Engineer: This site on a bacterial DUF2000 domain-containing protein is crowded with charged and polar side chains, so a binder has to compete with water for it. Ours is a nanobody.

The target sequence: MAGKLVIVVDEGLERGVAANVIGLLGISVGRHVEGIVGPDVVDASGISHRGMSTIGLPVLAADDEALNRLYQEASDHPGITVLDVTDAAVSSRDYDAYTQRLQDPERGWRPLGLALTGPRRQVDRLTGRLGLLR

The starting nanobody: QVQLQESGGGLVQPGGSLRLSCAASGFTLRYYYMSWVRQAPGEGREWVSSINGNGDKTWYADSVKGRFTIARDNVKNTLYLLMDSLKSDDTAVYYCAKYGSGRGRDGIHYWGQGTQVTVSS

Co-folded model of the target and the binder:
């Protein structure tokens, strides 16, 4: 049950990589956050625009340590839903390669971006020190 | 900046034991997936063991299962490799590794200087 939704991305990513990560998180949010996509809207010209998010998706920036800390702390919190995009996701050419990369104990992985949703107070506590992605 | 400093290596006879340490600075160890890798002379790098950020899951190469234990001390910000029943095949320079940030799609491995383990009769 969502009260607030925040996206957090690694501040060190190149612009194109960050955009890709945010896009992938948006897909995951659309699937896993119930009721977030609104109805289609017909504009004044009669053109139908497919529904979009009914709430804001602020995108915050974090350095590597803050992002790793946030992932661990949010994942341990029963009231918070965590959706992630890791370097395994963006470096893999298909879902099988992604799966194999995550399951390989010989290789590390790291979060590149997170979407956090849950009670407003708890999400704010986790993310309140972070600024917007510029 | 990320810095890793391995220590605890030395010369030991087969069947002996050693404890390697990896002192970490510039980051908080408990938030990161960490690994030990080793490299024998003239050989490629061989993964030895990993531990997840929470510390509740560990993994080992088949060659060391049952003999090596990866552990960490979050108060001291230090990773350990406890090595028992050492064999001549374990002779190598041992490195701890942190997987971290890069500018692109791939992360960067950070390595220490390594510590030499020599198992010789």
């Amino acid at each position: 049950m969502a009260g607030k939704l925040v996206i957090v991305v690694d501040e060190g990513l190149e612009r194109g990589v960050a955009a890709n990560v945010i896009g992938l998180l948006g897909i995951s949010v659309g699937r896993h956050v119930e009721g977030i996509v609104g109805p289609d809207v017909v504009d004044a010209s009669g053109i139908s625009h497919r529904g979009m998010s009914t709430i804001g998706l602020p995108v915050l920036a974090a350095d590597d340590e803050a992002l790793n800390r946030l992932y661990q702390e949010a994942s341990d919190h029963p009231g918070i839903t965590v959706l992630d995009v890791t370097d395994a996701a963006v470096s893999s050419r298909d879902y099988d390669a992604y799966t194999q990369r995550l399951q390989d104990p010989e290789r590390g992985w790291r979060p590149l971006g997170l979407a956090l949703t849950g009670p407003r107070r708890q999400v704010d506590r986790l993310t309140g020190r972070l600024g917007l992605l510029r | 900046q990320v810095q890793l400093q391995e220590s605890g290596g030395g010369l030991v006879q087969p069947g002996g034991s050693l404890r390697l340490s990896c002192a970490a600075s510039g980051f908080t160890l408990r938030y990161y997936y960490m690994s030990w890798v080793r490299q024998a002379p003239g050989e490629g790098r061989e993964w030895v063991s990993s531990i997840n950020g929470n510390g509740d899951k560990t993994w080992y190469a088949d060659s060391v299962k049952g003999r090596f234990t990866i552990a960490r001390d979050n108060v001291k910000n230090t990773l350990y490799l406890l090595m028992d029943s050492l064999k001549s095949d374990d002779t190598a320079v041992y490195y701890c590794a942190k997987y971290g940030s890069g500018r692109g799609r791939d992360g960067i491995h950070y390595w220490g200087q390594g510590t030499q383990v020599t198992v010789s009769s």

Analyst: Every structure and outcome here is a computed prediction, untested by experiment. Numbering runs sequentially along each chain and follows no antibody scheme.

Engineer: Binder Gly102, in CDR3, hydrogen-bonds through its backbone to target Arg110. Is binding lost with G102H?

Analyst: Yes, predicted binding declines sharply, and no reliable pose emerges. The loop probably needs glycine's small size or flexibility here. We keep the starting design.

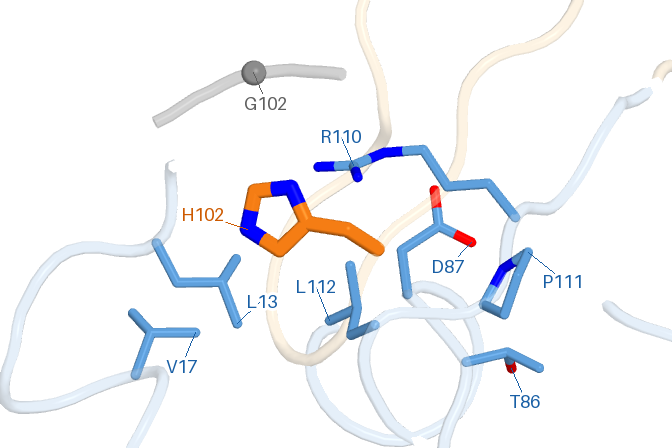
G102H overlaid on the earlier pose near target Asp87 and Arg110, with the old residue gray, the new orange and the target's blue. Throughout, dashed lines are the polar contacts of just the one model drawn; some don't hold up in repeat predictions, and the text doesn't count them.

Engineer: Binder Asn54, in CDR2, rests against target Gln72. Does N54P leave binding better or worse?

Analyst: Better, as modelled, making this the current lead. Proline keeps that contact and may stiffen the loop. The contacts don't explain the gain, since some disappear, including binder Lys98's salt bridge to target Asp64.

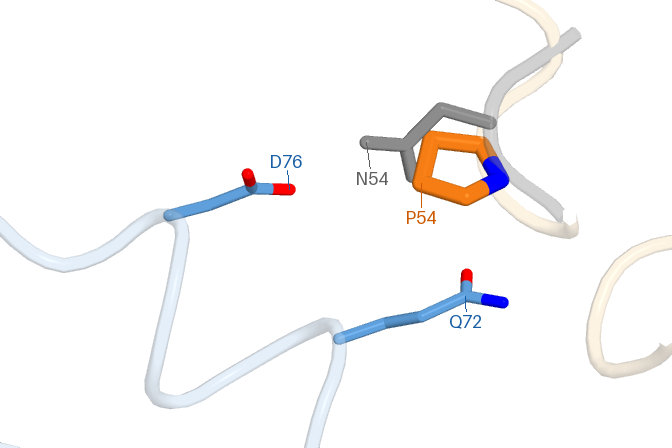
N54P beside target Gln72 and Asp76.

Engineer: Binder Tyr31, in CDR1, lies against the target's helical Glu65 and Arg69. Does Y31K damage the interface?

Analyst: Yes, predicted binding suffers badly, with no dependable placement, so Tyr31 stays. Lysine lacks the flat ring and may be repelled by Arg69.

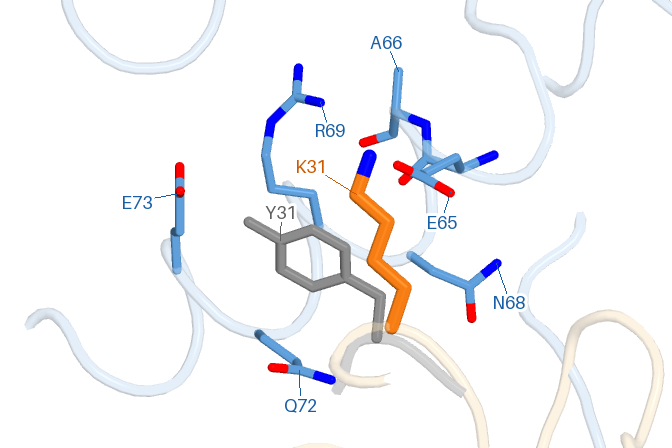
Y31K overlaid on the earlier pose near target Glu65 and Arg69.

Engineer: In CDR3, Ser101 touches target Asp64, and Asp106 grazes target Arg110. After S101R+D106E, is binding more or less avid?

Analyst: More avid, by prediction, and both carry forward. Binder Arg101 forms a salt bridge with target Asp10, despite lying near positive Arg110. Binder Glu106 hydrogen-bonds to target Ser91 and pairs with target Arg101 and Arg107. Longer side chains plausibly reach opposite charges, though neither mutation can be credited alone.

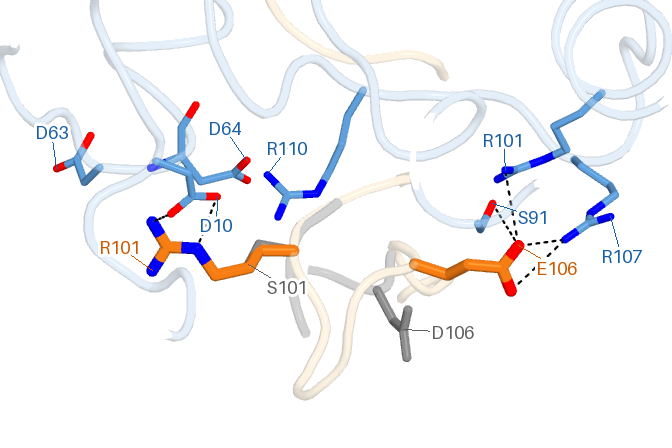
S101R+D106E among target Asp10, Ser91, Arg101 and Arg107.

Engineer: Binder Tyr99, in CDR3, hydrogen-bonds to target Asp87 and Arg101 and lies along target Gly108 to Arg110. The binder's own Arg101 pairs with target Asp10. Characterise the outcome of Y99D+R101Y.

Analyst: Severely impaired binding is predicted, without a credible pose, so both are dropped. Aspartate removes the ring and may repel Asp87, but either mutation could be responsible.

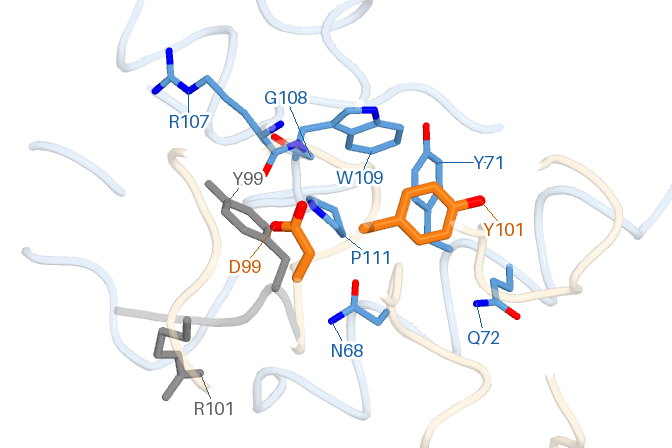
Y99D+R101Y overlaid on the earlier pose, with target Tyr71, Gly108 and Trp109.

Engineer: Y99F alone removes just the hydroxyl from that tyrosine. Does this variant show enhanced affinity over the current lead?

Analyst: No, predicted affinity is greatly diminished and the pose uncertain, so Tyr99 stays. Its hydrogen bonds to target Asp87 and Arg101 appear crucial, since the ring alone falls short.

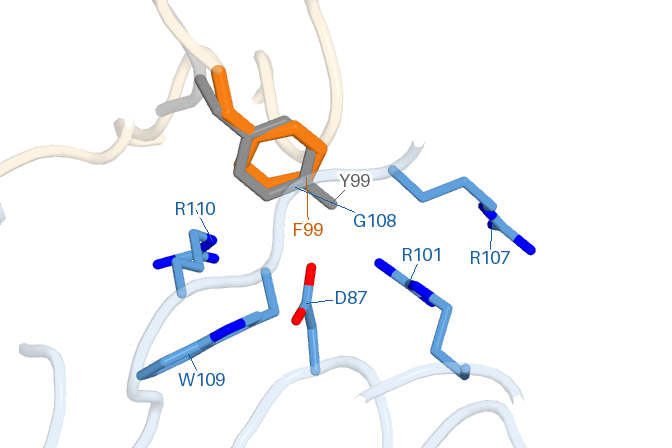
Y99F near target Asp87, Arg101 and Trp109.

Engineer: In CDR2, Pro54 meets target Gln72, and Trp59 covers target Pro105. Is binding lost with P54L+W59Y?

Analyst: Yes, predicted binding falls steeply, leaving no trustworthy pose, and neither is kept. A looser loop, a smaller ring against Pro105, or both could be the cause.

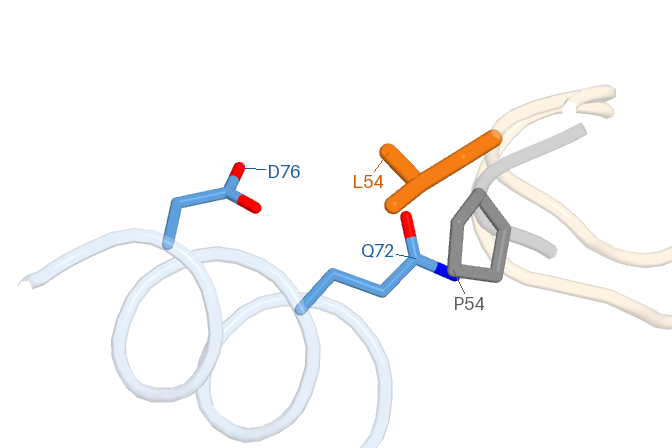
P54L near target Gln72 and Asp76.

Engineer: Binder Lys98, in CDR3, now only brushes target Asp64. Tell me whether K98H leaves binding better or worse.

Analyst: Worse, as computed, so lysine stays. Histidine makes no lasting target contact, and binder Tyr33 loses its hold on target Pro105 and Gly108, which suggests an indirect effect on loop positioning.

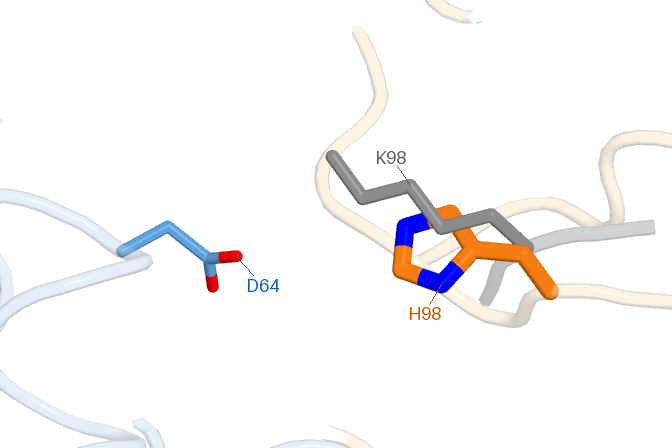
K98H near target Asp64.

Engineer: That Tyr33, in CDR1, hydrogen-bonds to target Pro105's backbone, while binder Arg101 pairs with target Asp10. Does Y33E+R101K damage the interface?

Analyst: Yes, binding is expected to suffer heavily, with no settled pose, so we keep neither. Lysine preserves the charge, making the lost tyrosine the likelier cause, although the pair cannot establish that.

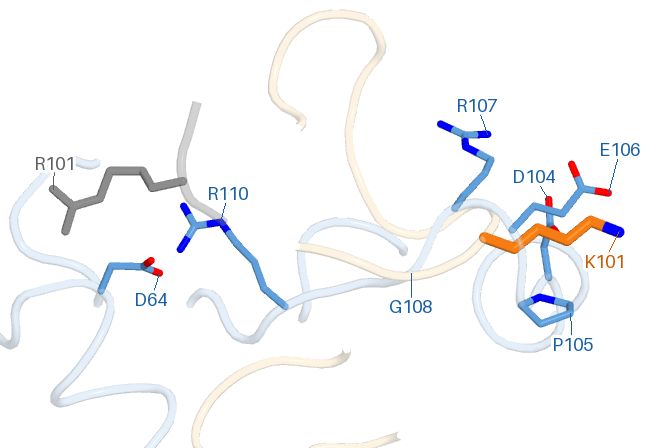
R101K overlaid on the earlier pose, with target Asp64 and Arg110.

Engineer: Tyr32 in CDR1 contacts target Glu65 and Asn68, and His109 in CDR3 hydrogen-bonds to target Arg107's backbone. After Y32R+H109A, does the nanobody bind more or less avidly?

Analyst: Far less avidly, by prediction, and without a reliable pose, so both are discarded. Each may sacrifice packing and a hydrogen bond to the target's backbone.

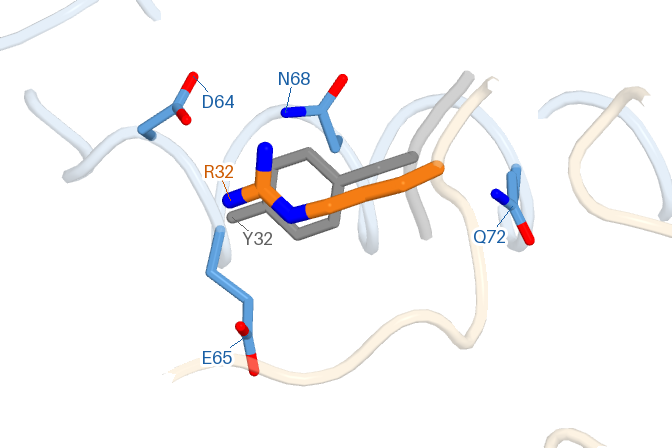
Y32R overlaid on the earlier pose near target Asp64, Glu65 and Asn68.

Engineer: In CDR3, Arg105 touches target Val17 and Val90, while His109 sits against target Arg107. Does R105Y+H109W enhance affinity?

Analyst: Yes, predicted affinity is enhanced, and this becomes the current lead. Binder Tyr105 keeps both valines, adds target Asp87, Ser91 and Leu112, and hydrogen-bonds through its backbone to target Arg110. Binder Trp109 meets target Gly108. Broader packing may outweigh a few contacts lost elsewhere, but each mutation's share is unknown.

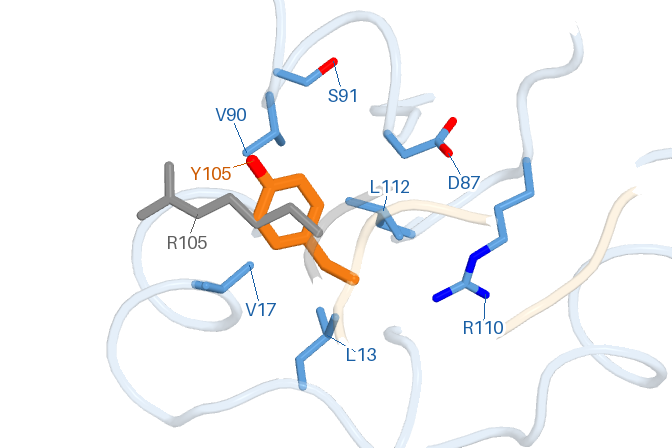
R105Y among target Val17, Val90 and Leu112.

Engineer: Y105Q removes the ring from that largely hydrophobic patch. Is binding lost?

Analyst: No, it's roughly preserved in the prediction, and the current lead stands. Glutamine retains target Val17, Leu112 and the backbone bond to Arg110, so the ring seems dispensable.

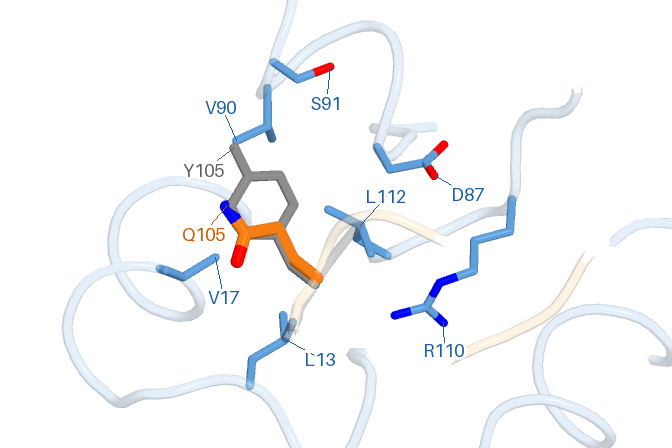
Y105Q near target Val17, Arg110 and Leu112.

Engineer: Binder Arg101 still pairs with target Asp10, and binder Tyr105 covers the valines. Does R101A+Y105R leave binding better or worse?

Analyst: Neither; modelled binding looks about equal, so we keep the current lead. Binder Ala101 loses the salt bridge but gains a backbone hydrogen bond to target Asp64, while binder Arg105 touches both valines and target Leu112. The bridge appears replaceable in this combination.

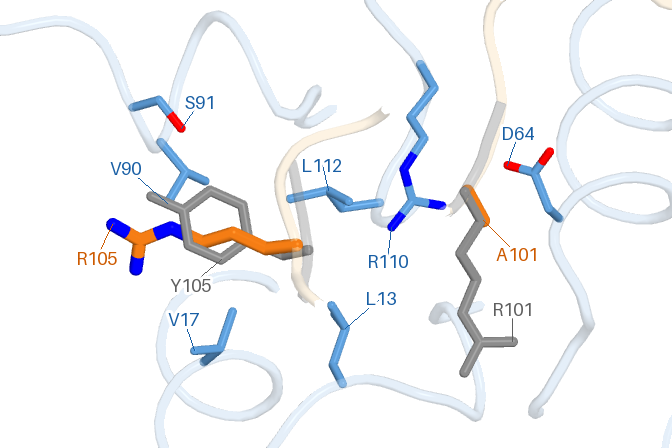
R101A+Y105R with target Val17, Asp64, Val90 and Leu112.

Engineer: Binder Pro54 touches target Gln72, and binder Glu106 pairs with target Arg101. Does P54D+E106Y damage the interface?

Analyst: Yes, predicted binding suffers, so neither carries forward. Binder Asp54 hydrogen-bonds to Gln72 but approaches negative target Asp76, and binder Tyr106 gives up the salt bridge for glancing contacts. Repulsion and lost pairing could both contribute.

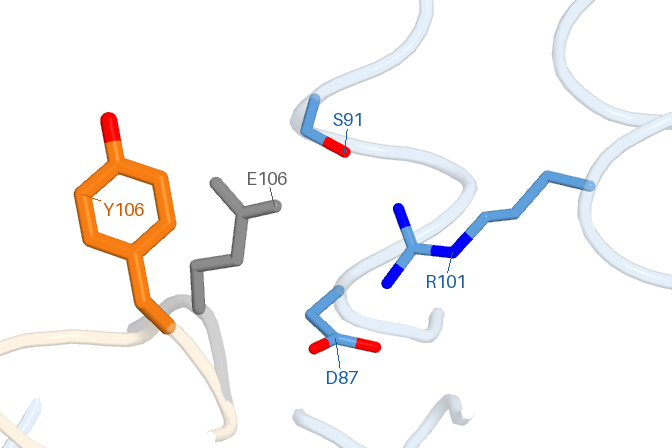
E106Y near target Asp87, Ser91 and Arg101.

Engineer: Binder Ile108, in CDR3, has no stable target contact. Characterise the outcome of I108Y.

Analyst: Essentially unchanged binding is predicted, so isoleucine stays. Tyrosine finds no steady partner either, which probably explains the tolerance.

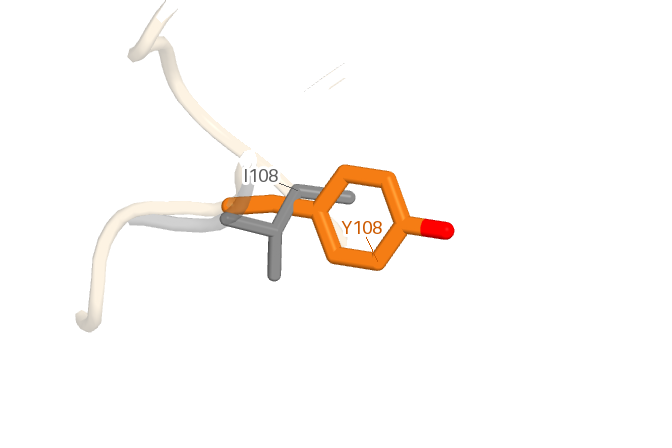
I108Y, with no target residue close enough to draw.

Engineer: Binder Gly104, also in CDR3, only skims target Arg110. Does G104S enhance affinity?

Analyst: No, computed affinity is comparable, and glycine stays. Serine makes the same faint contact, apparently fitting without contributing.

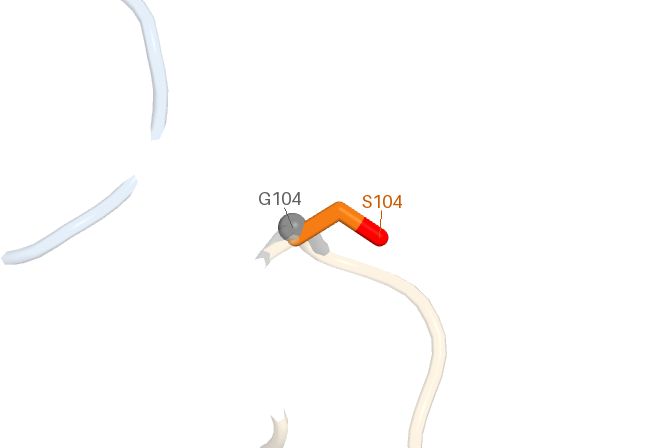
G104S, with no target residue near enough to show.

Engineer: Binder Arg101 sits against target Asp64 and Arg110 while bridging to Asp10. After R101F, is binding more or less avid?

Analyst: Less avid, as modelled, so arginine stays. Phenylalanine keeps the packing and loses the bridge. Since alanine is tolerated alongside Y105R, the penalty may come from placing a bulky nonpolar ring among charges.

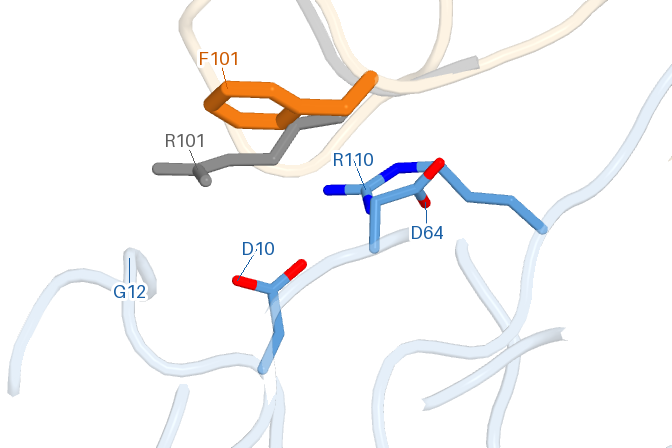
R101F among target Asp10, Asp64 and Arg110.

Engineer: In CDR2, Gly53 grazes target Gln72, and Trp59 rests on target Pro105. Is binding lost with G53H+W59I?

Analyst: No, it's predicted to be about the same, and the current lead stands. Binder His53 reaches target Tyr71, and binder Ile59 still meets Pro105. Gains may offset losses, such as binder Ser50's hydrogen bond to Pro105.

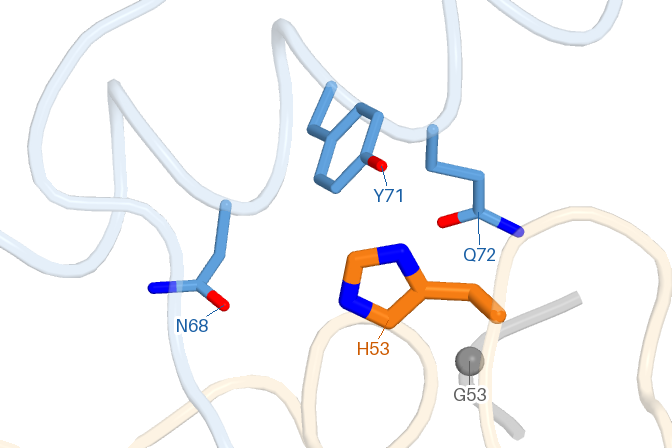
G53H near target Asn68, Tyr71 and Gln72, with the old binder overlaid on the new pose.

Engineer: Which design ranks best overall?

Analyst: The one carrying N54P+S101R+D106E+R105Y+H109W. It is predicted to bind far better than the start, with a confidently modelled interface.

Its sequence: QVQLQESGGGLVQPGGSLRLSCAASGFTLRYYYMSWVRQAPGEGREWVSSINGPGDKTWYADSVKGRFTIARDNVKNTLYLLMDSLKSDDTAVYYCAKYGRGRGYEGIWYWGQGTQVTVSS

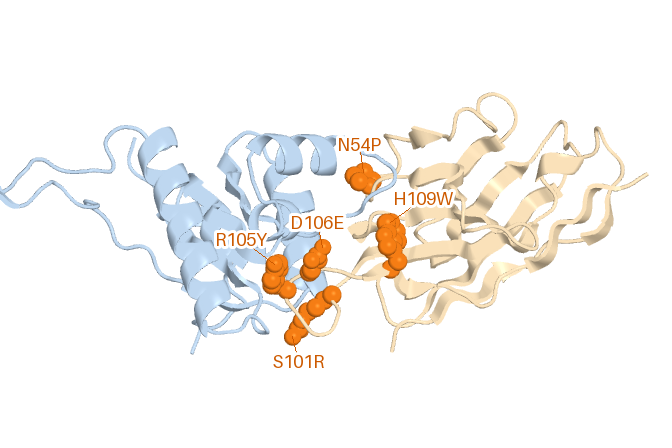
The final complex, with the target pale blue, the binder pale orange and side chains differing from the start as orange spheres.

Engineer: What does this target want from a binder?

Analyst: The predictions favor a CDR3 with Tyr99, its hydroxyl reaching target Asp87 and Arg101, glycine at 102, and lysine over histidine at 98. They also favor binder Tyr31 against the target's helix and binder Pro54 against target Gln72. Single mutations support each of these.

Paired mutations suggest, less firmly, keeping the binder's Tyr32 and Tyr33 for hydrogen bonds to the target's backbone, its Glu106 opposite target Arg101, and its Trp109 against target Gly108. Binder position 105 accepts tyrosine, glutamine or arginine, all long enough to reach target Val17 and Leu112. Binder position 101 suits arginine or, in one combination, alanine, while 53, 59, 104 and 108 show some latitude.

The predictions argue against stripping the CDR1 tyrosines or Tyr99's hydroxyl, adding bulk at binder position 102, placing an aromatic ring at 101 and, more tentatively, bringing an acid close to target Asp76.